Redesigning a minibinder for a homing endonuclease

The target is a LAGLIDADG family homing endonuclease from Nocardiaceae.

Target sequence: MELDLMYVAGFFDGEGSVGIYKGGQLGRTLRVQITQADSVRTREILKYCQTLWRGSISSLNKQKRRKALIWQTGGSGALEFLDDVCSRVVLKTEQVDLAIAWQKSRPVRVRDVGGRWQSWDADQQQLDEDVAALLSVMKTKDVLADSVLRETLTSLHFRIRALSSLV

Starting binder sequence: RRRSEEERLERIVERARRLVARGDDDAAERLVKRALRRFSDEEAREVLIILLIYVRSIKIERRRARRRQ

Here is the predicted structure of the unmutated complex.
């Protein structure tokens, strides 16, 4: 199967999600997923996504509804997916842009003398939590209808750049 | 009851924005954090979460701008 990126972006706009989630010792990680009712064509679409952007396909089994399939990818696969579709999404433009900006600005982690990852500083930890929270709010709030949300997005983008040791 | 809660929320948002406009960013953050402990309604909490992120982001912008001067 071969799909146009415009189709994939439209499918993501309708059935997809993006967020950053706690993932063990490394802090939060970028995750993208698409969920759709199980069918032969759903399996083909999600397999196409898995081939290009990696990740896993799993199933949800709900008592009152048909089974659904989930494709999800994280880290570099999620970033590559978002970079490929960002110019084509319409409904999730602000979420995608924020997630890309956050992921691309992540500081390089180093190990301490004991071989463990160094903790993020407090400002970075707070930024990560705030980005996660705003991505979650944007799943239910219309950015174009909420001027405070638009102002907050603008300011949060500046904050991301400020903490990345601007070059 | 909902109208009363909505009016209280609107006043808190107004106060926080005035504090930010005056440069009292720390006071604005404290105000919004206290408000989050008092509201249980999901929609009200989302408004306050957005506002809190705004205040925190403005604080960082202002701190960086001062260091460049």
């Amino acid at each position: 199967m071969e799909l146009d990126l415009m189709y994939v972006a439209g499918f993501f706009d309708g059935e997809g999600s993006v967020g950053i989630y706690k993932g063990g010792q490394l802090g939060r990680t970028l995750r993208v997923q698409i969920t759709q009712a199980d069918s032969v064509r759903t399996r083909e679409i999600l397999k196409y996504c898995q081939t290009l952007w990696r990740g896993s396909i799993s199933s949800l089994n709900k008592q009152k509804r048909r089974k659904a399939l989930i494709w999800q990818t994280g880290g570099s696969g999620a970033l590559e997916f978002l970079d490929d579709v960002c110019s084509r999404v319409v409904l999730k433009t602000e979420q995608v842009d924020l997630a890309i900006a956050w992921q691309k600005s992540r500081p390089v982690r180093v190990r301490d003398v004991g071989g463990r990852w160094q903790s993020w500083d407090a400002d970075q930890q707070q930024l990560d939590e705030d980005v996660a929270a705003l991505l979650s709010v944007m799943k239910t709030k219309d950015v174009l209808a909420d001027s405070v949300l638009r102002e907050t997005l603008t300011s949060l983008h500046f904050r991301i750049r400020a903490l990345s040791s601007l070059v | 009851r909902r109208r009363s809660e909505e009016e209280r929320l609107e006043r808190i948002v107004e106060r926080a924005r005035r504090l930010v406009a005056r440069g009292d960013d720390d006071a604005a953050e404290r105000l919004v954090k206290r408000a989050l402990r008092r509201f249980s309604d999901e929609e009200a909490r989302e408004v306050l979460i957005i506002l809190l992120i705004y205040v925190r982001s403005i604080k960082i912008e202002r701190r960086r701008a001062r260091r460049r001067q």

All structures and outcomes described here are computed predictions, not laboratory measurements.

One would expect the Glu43His/Ile49Leu variant to bind about as tightly as the starting design, which remains the running best. Both swaps sit on the binder's third helix. Ile49 only grazes the target's Ala133 and Val137, whereas leucine rests against Ala133, and His43 brushes target Lys141 where glutamate has no lasting partner. Binder Ile60 also reaches target Leu163, but binder Glu46 loses its hydrogen bond to Thr140, so gains and losses may cancel.

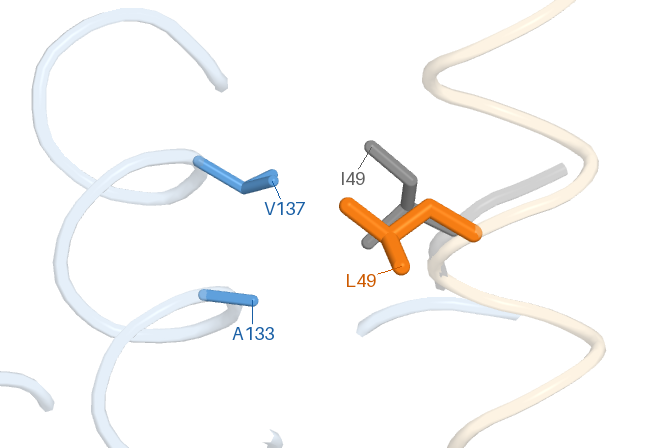
Ile49Leu beside target Ala133 and Val137, with the old side chain gray, the new one orange and target residues blue. Dashes in these pictures mark polar contacts in a single prediction; some don't hold up in repeat predictions, and the text doesn't count them.

Swapping in Ile53Phe/Glu61Asp is predicted to leave a far weaker binder. In the running best, Ile53 nestles among the target's Asp130, Leu134, Thr152 and Leu156, while Glu61, further along the third helix, lies against target Phe158. The variant cannot be placed reliably, so its contacts are unknown. An aromatic ring may be too bulky for position 53, though shortening Glu61 could also contribute.

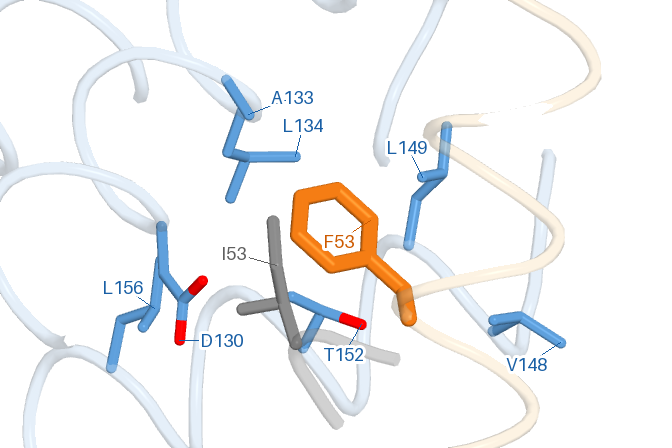
Ile53Phe with target residues including Asp130, Leu134, Thr152 and Leu156.

With Arg17Lys/Ile53Leu, the predicted hold on the target is far looser. Arg17, on the binder's first helix, forms a salt bridge with target Glu151 that lysine fails to keep despite its matching charge. Leu53 trades target Leu156 for Ala133, the binder shifts, and its Ile50 loses Lys141, Val148 and a backbone hydrogen bond to Thr152. Leucine is the same size as isoleucine but branches further from the backbone, which suggests that shape matters here.

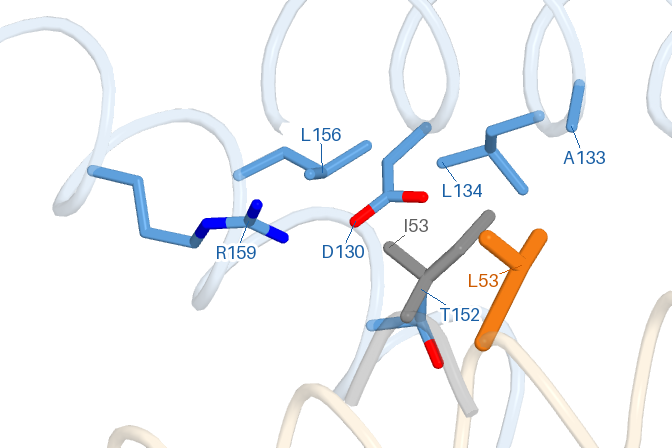
Ile53Leu among target Asp130, Ala133, Leu134, Thr152 and Leu156.

The Arg56His/Ser57Asn variant is expected to bind about as tightly as the running best and is not kept. Histidine replaces Arg56's salt bridge to target Asp130 with hydrogen bonds to Asp130 and Gln126. Asn57, like serine, hydrogen-bonds to target Arg159. These polar side chains seem to be adequate substitutes. Notice that binder Arg17 loses its salt bridge here without an evident net cost.

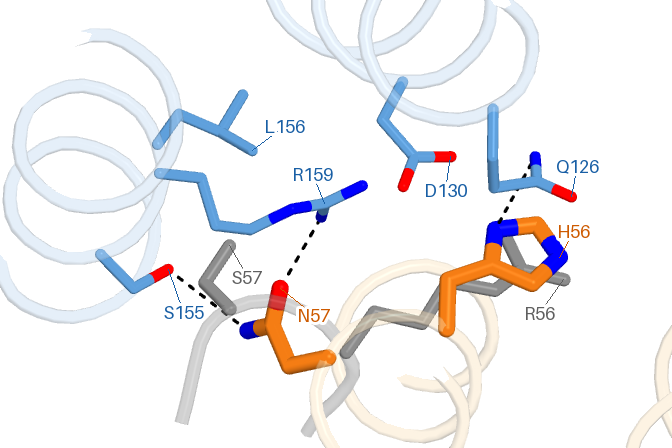
Arg56His/Ser57Asn with target Gln126, Asp130, Ser155 and Arg159.

Introducing Glu46Asn/Arg64Leu gives a stronger predicted binder, which becomes the running best. Early in the third helix, Asn46 exchanges glutamate's hydrogen bond to target Thr140 for packing against Val137, which binder Ile49 now also engages. Toward the far end, Leu64 keeps arginine's contact with target Ala162 and adds Leu166. Both swaps remove a charge beside nonpolar target surface, a plausible benefit, but their contributions cannot be separated.

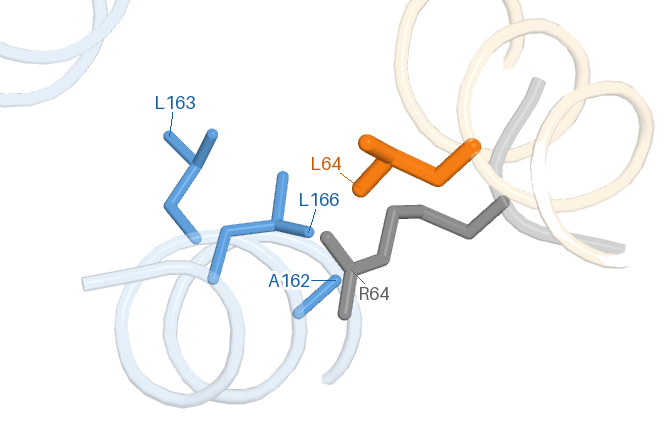
Arg64Leu beside target Ala162, Leu163 and Leu166.

For Arg17Leu/Ile53Leu, the computed grip is much looser than that of the running best. Uncharged Leu17 cannot form the salt bridge to target Glu151. Leu53 again meets target Ala133 instead of Leu156, and both it and binder Ile50 part from Thr152. New hydrogen bonds from binder Tyr54 and Glu61 apparently do not make up for these losses.

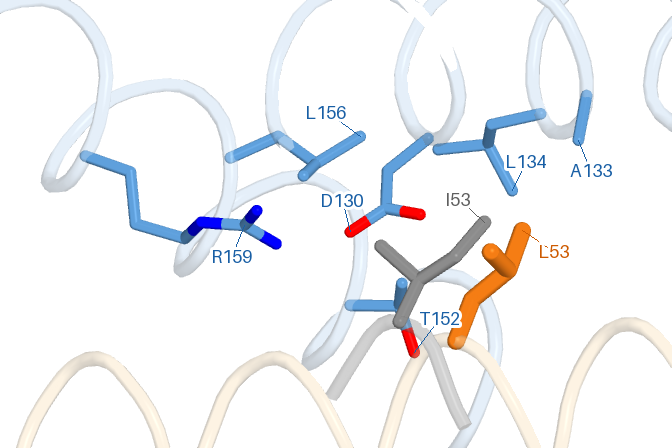
Ile53Leu with target Ala133, Leu134, Thr152 and Leu156.

One would expect Glu43Asp/Ile53Asp to bind far more weakly than the running best. In that design, binder Glu43 now pairs with target Lys141, a salt bridge the shorter aspartate might struggle to make. Asp53 would put a negative charge between the target's Leu134 and Leu156, close to the likewise negative Asp130. These are only chemical inferences, because the variant has no dependable bound structure.

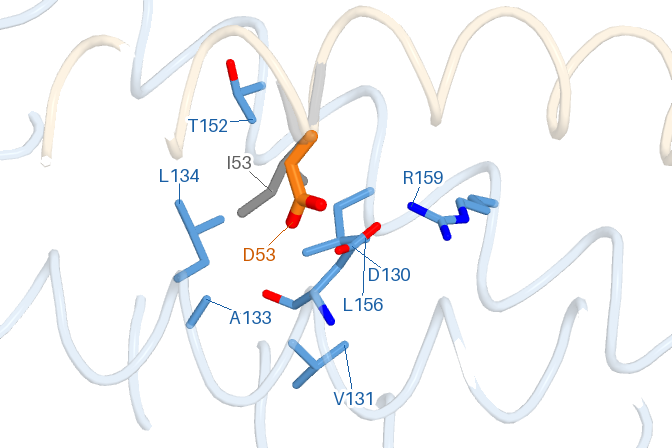
Ile53Asp, laid onto the earlier design's pose, among target Asp130, Leu134, Thr152 and Leu156.

Swapping in Arg17Asn/Ser57Glu is predicted to weaken the binder. Glu57 turns serine's hydrogen bond with target Arg159 into a salt bridge, while Asn17 gives up the one with Glu151. Nearby, binder Ile53 loses target Leu156, Tyr54 loses Thr152, and Ile50 loses its backbone hydrogen bond. The longer glutamate may disturb its neighbors' fit, so judge a new charge pair together with what changes around it.

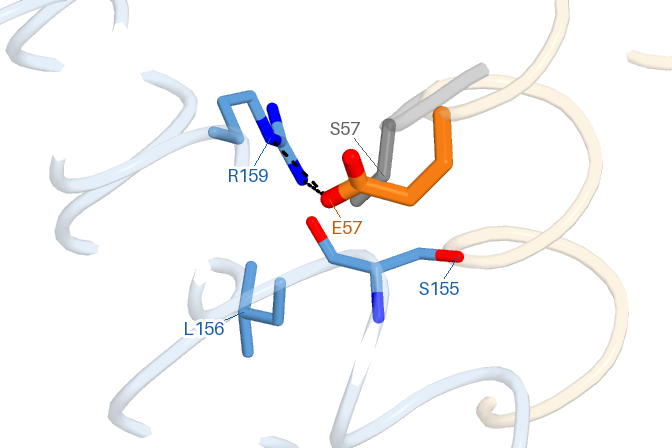
Ser57Glu beside target Ser155, Leu156 and Arg159.

With Ile53Leu/Ile60Val, the modelled hold is far looser. Val60 still lies against target Arg159, as isoleucine does, but Leu53 again gives up Thr152 and Leu156 for Ala133. Binder Ile50 also leaves Thr152, and Leu64 leaves Ala162 and Leu166. Arg17 is unchanged this time, which strengthens the suspicion that leucine at 53 is itself harmful.

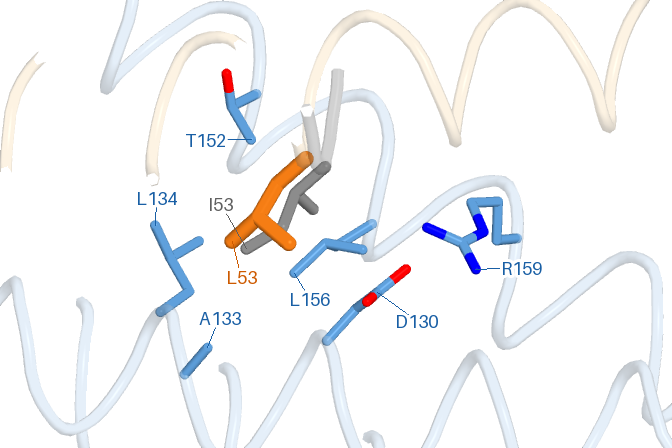
Ile53Leu surrounded by target Asp130, Ala133, Leu134, Thr152 and Leu156.

The Tyr54Pro/Arg63Leu variant is expected to bind much more weakly than the running best. Tyr54 covers the target's Glu151 and Thr152, whereas proline meets Thr152 and Ser155. Proline lacks the backbone amide hydrogen that a helix relies on, so it may distort the third helix. Leu63 only skims target Asp123, arginine's salt-bridge partner. Binder Arg17 also loses its salt bridge, and Ser57 moves its hydrogen bonding from Arg159 to Ser155.

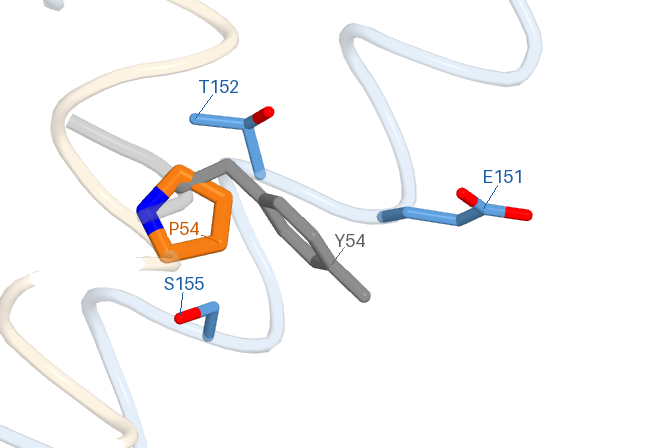
Tyr54Pro beside target Glu151, Thr152 and Ser155.

Introducing Ile53Val/Ile60Thr yields a stronger predicted binder, and both swaps join the running best. Valine keeps isoleucine's contacts with target Asp130, Leu134, Thr152 and Leu156. Both residues branch at the beta carbon, unlike leucine, phenylalanine or aspartate, and that may be the shape this site accepts. Thr60 stays against target Arg159, where a more polar side chain could be welcome. The contacts do not explain the gain, however, and either swap could be responsible.

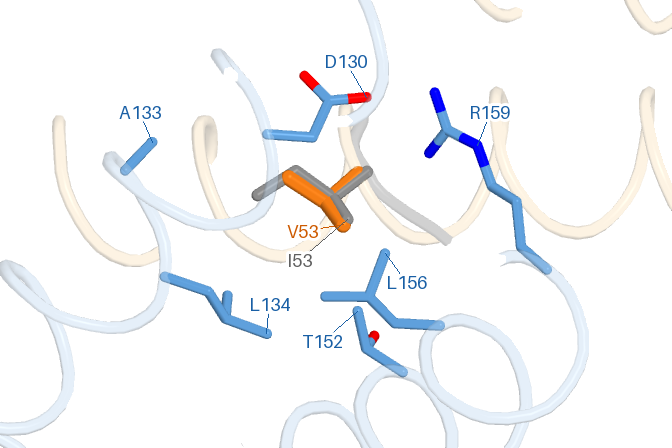
Ile53Val among target Asp130, Leu134, Thr152 and Leu156.

For Arg17Val/Ile49Phe, the predicted grip is far looser. Val17 forfeits the salt bridge to target Glu151. Phe49 lies against target Val137 just as isoleucine does, gaining no partner for its extra bulk, and binder Leu64 loses Ala162. The missing charge, an awkwardly large ring or both could account for the drop.

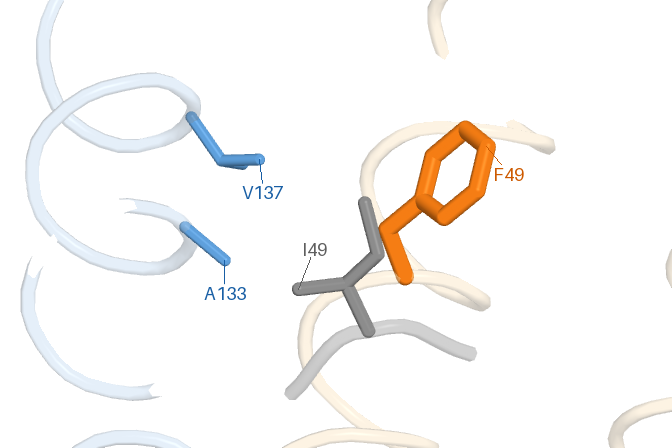
Ile49Phe beside target Ala133 and Val137.

One would expect Ser57Trp/Thr60Gln to bind far more weakly than the running best. Ser57 sits against target Ser155 and hydrogen-bonds to Arg159, which Thr60 also touches. No trustworthy arrangement emerges for the variant. Tryptophan probably needs more room than serine's place offers, although glutamine may share the blame.

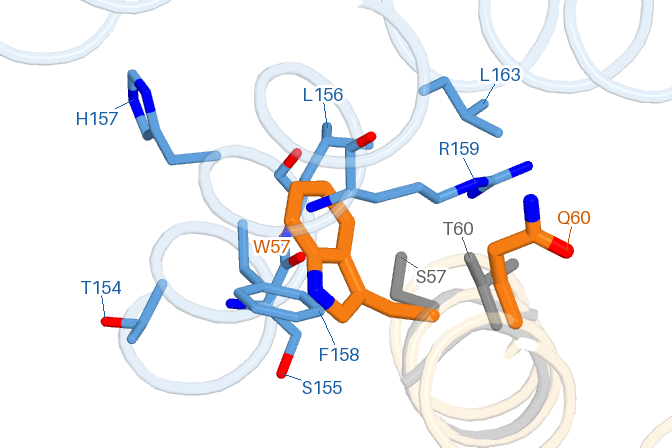
Ser57Trp/Thr60Gln, laid onto the earlier design's pose, near target Ser155, Phe158, Arg159 and Leu163.

Swapping in Asn46Ser/Arg56Thr is predicted to leave a weaker binder. Ser46 keeps target Val137 and adds Lys141, but lacks the hydrogen bond to Thr140 that Asn46 makes in the running best. Thr56 only brushes target Asp130 and Arg159, losing arginine's salt bridge and its contact with Gln126. Since histidine is tolerated here, reach may matter more than charge.

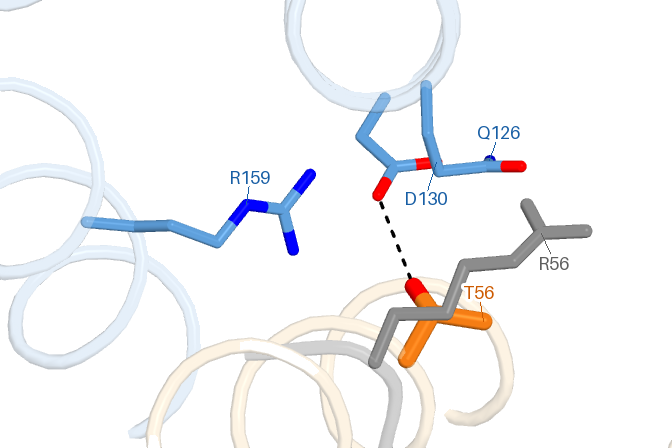
Arg56Thr with target Gln126, Asp130 and Arg159.

With Ser57Val/Leu64Met, the computed hold is looser. Valine has no hydroxyl to hydrogen-bond with target Arg159 and instead presses against Leu156, Arg159 and Ile160. Met64 meets target Leu166 in place of Ala162. The binder shifts, losing Arg17's salt bridge and bringing its Glu43 near the like-charged target Asp142. Added nonpolar contact may come at the price of a poorer overall placement.

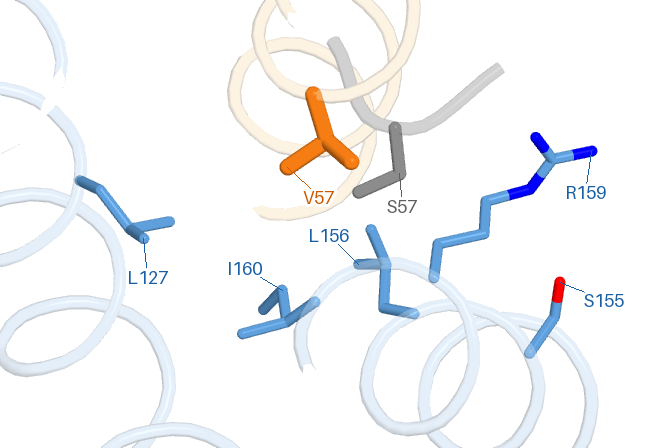
Ser57Val near target Ser155, Leu156, Arg159 and Ile160.

The Gly23Glu/Ile58Glu variant is expected to bind more tightly than the running best and replaces it. Ile58 hardly reaches target Ser155, whereas glutamate hydrogen-bonds to it. Binder Leu64 gains target Leu163 and Leu166, and Ile50 recovers its backbone hydrogen bond to Thr152, though Asn46 loses its bond to Thr140. Glu23, in a binder loop, has no lasting target contact, just like glycine. Glu58 offers the more direct explanation, but an indirect effect of Glu23 remains possible.

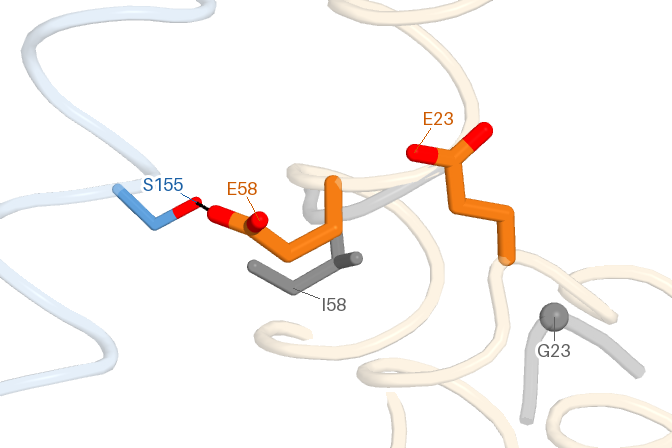
Ile58Glu and Gly23Glu, shown with target Ser155.

This variant is the best overall. It carries Gly23Glu/Glu46Asn/Ile53Val/Ile58Glu/Ile60Thr/Arg64Leu, has a confidently modelled interface, and is predicted to bind far more tightly than the starting design.

Final binder sequence: RRRSEEERLERIVERARRLVAREDDDAAERLVKRALRRFSDEEARNVLIILLVYVRSEKTERRLARRRQ

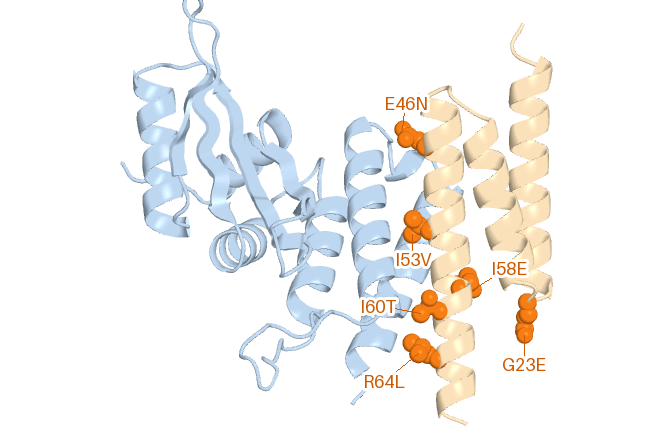
The whole final complex, with the target pale blue, the binder pale orange and side chains that differ from the start as orange spheres.

For this target, the predictions favor an unbroken third helix with a nonpolar center, where binder Ile50, Val53 and Tyr54 gather around target Thr152. Position 53 appears to need a beta-branched hydrophobic residue, valine or isoleucine. Position 57 seems to suit a small, uncharged hydrogen-bond partner for target Arg159, such as serine or asparagine. Toward the helix ends, the favored designs place Asn46 and Ile49 against target Val137, and Leu64 against Ala162, Leu163 and Leu166.

Around that center, the predictions favor polar partners: arginine or histidine at 56 for target Asp130, Glu58 for Ser155, Thr60 beside Arg159, and Arg63 for Asp123. Binder Arg17 looks worth keeping for target Glu151, since every variant replacing it fares worse, although its salt bridge is not always needed. They disfavor leucine, phenylalanine or aspartate at 53, tryptophan, valine or glutamate at 57, proline at 54, phenylalanine at 49 and threonine at 56. Because the swaps all come in pairs, each of these single-position preferences remains an inference.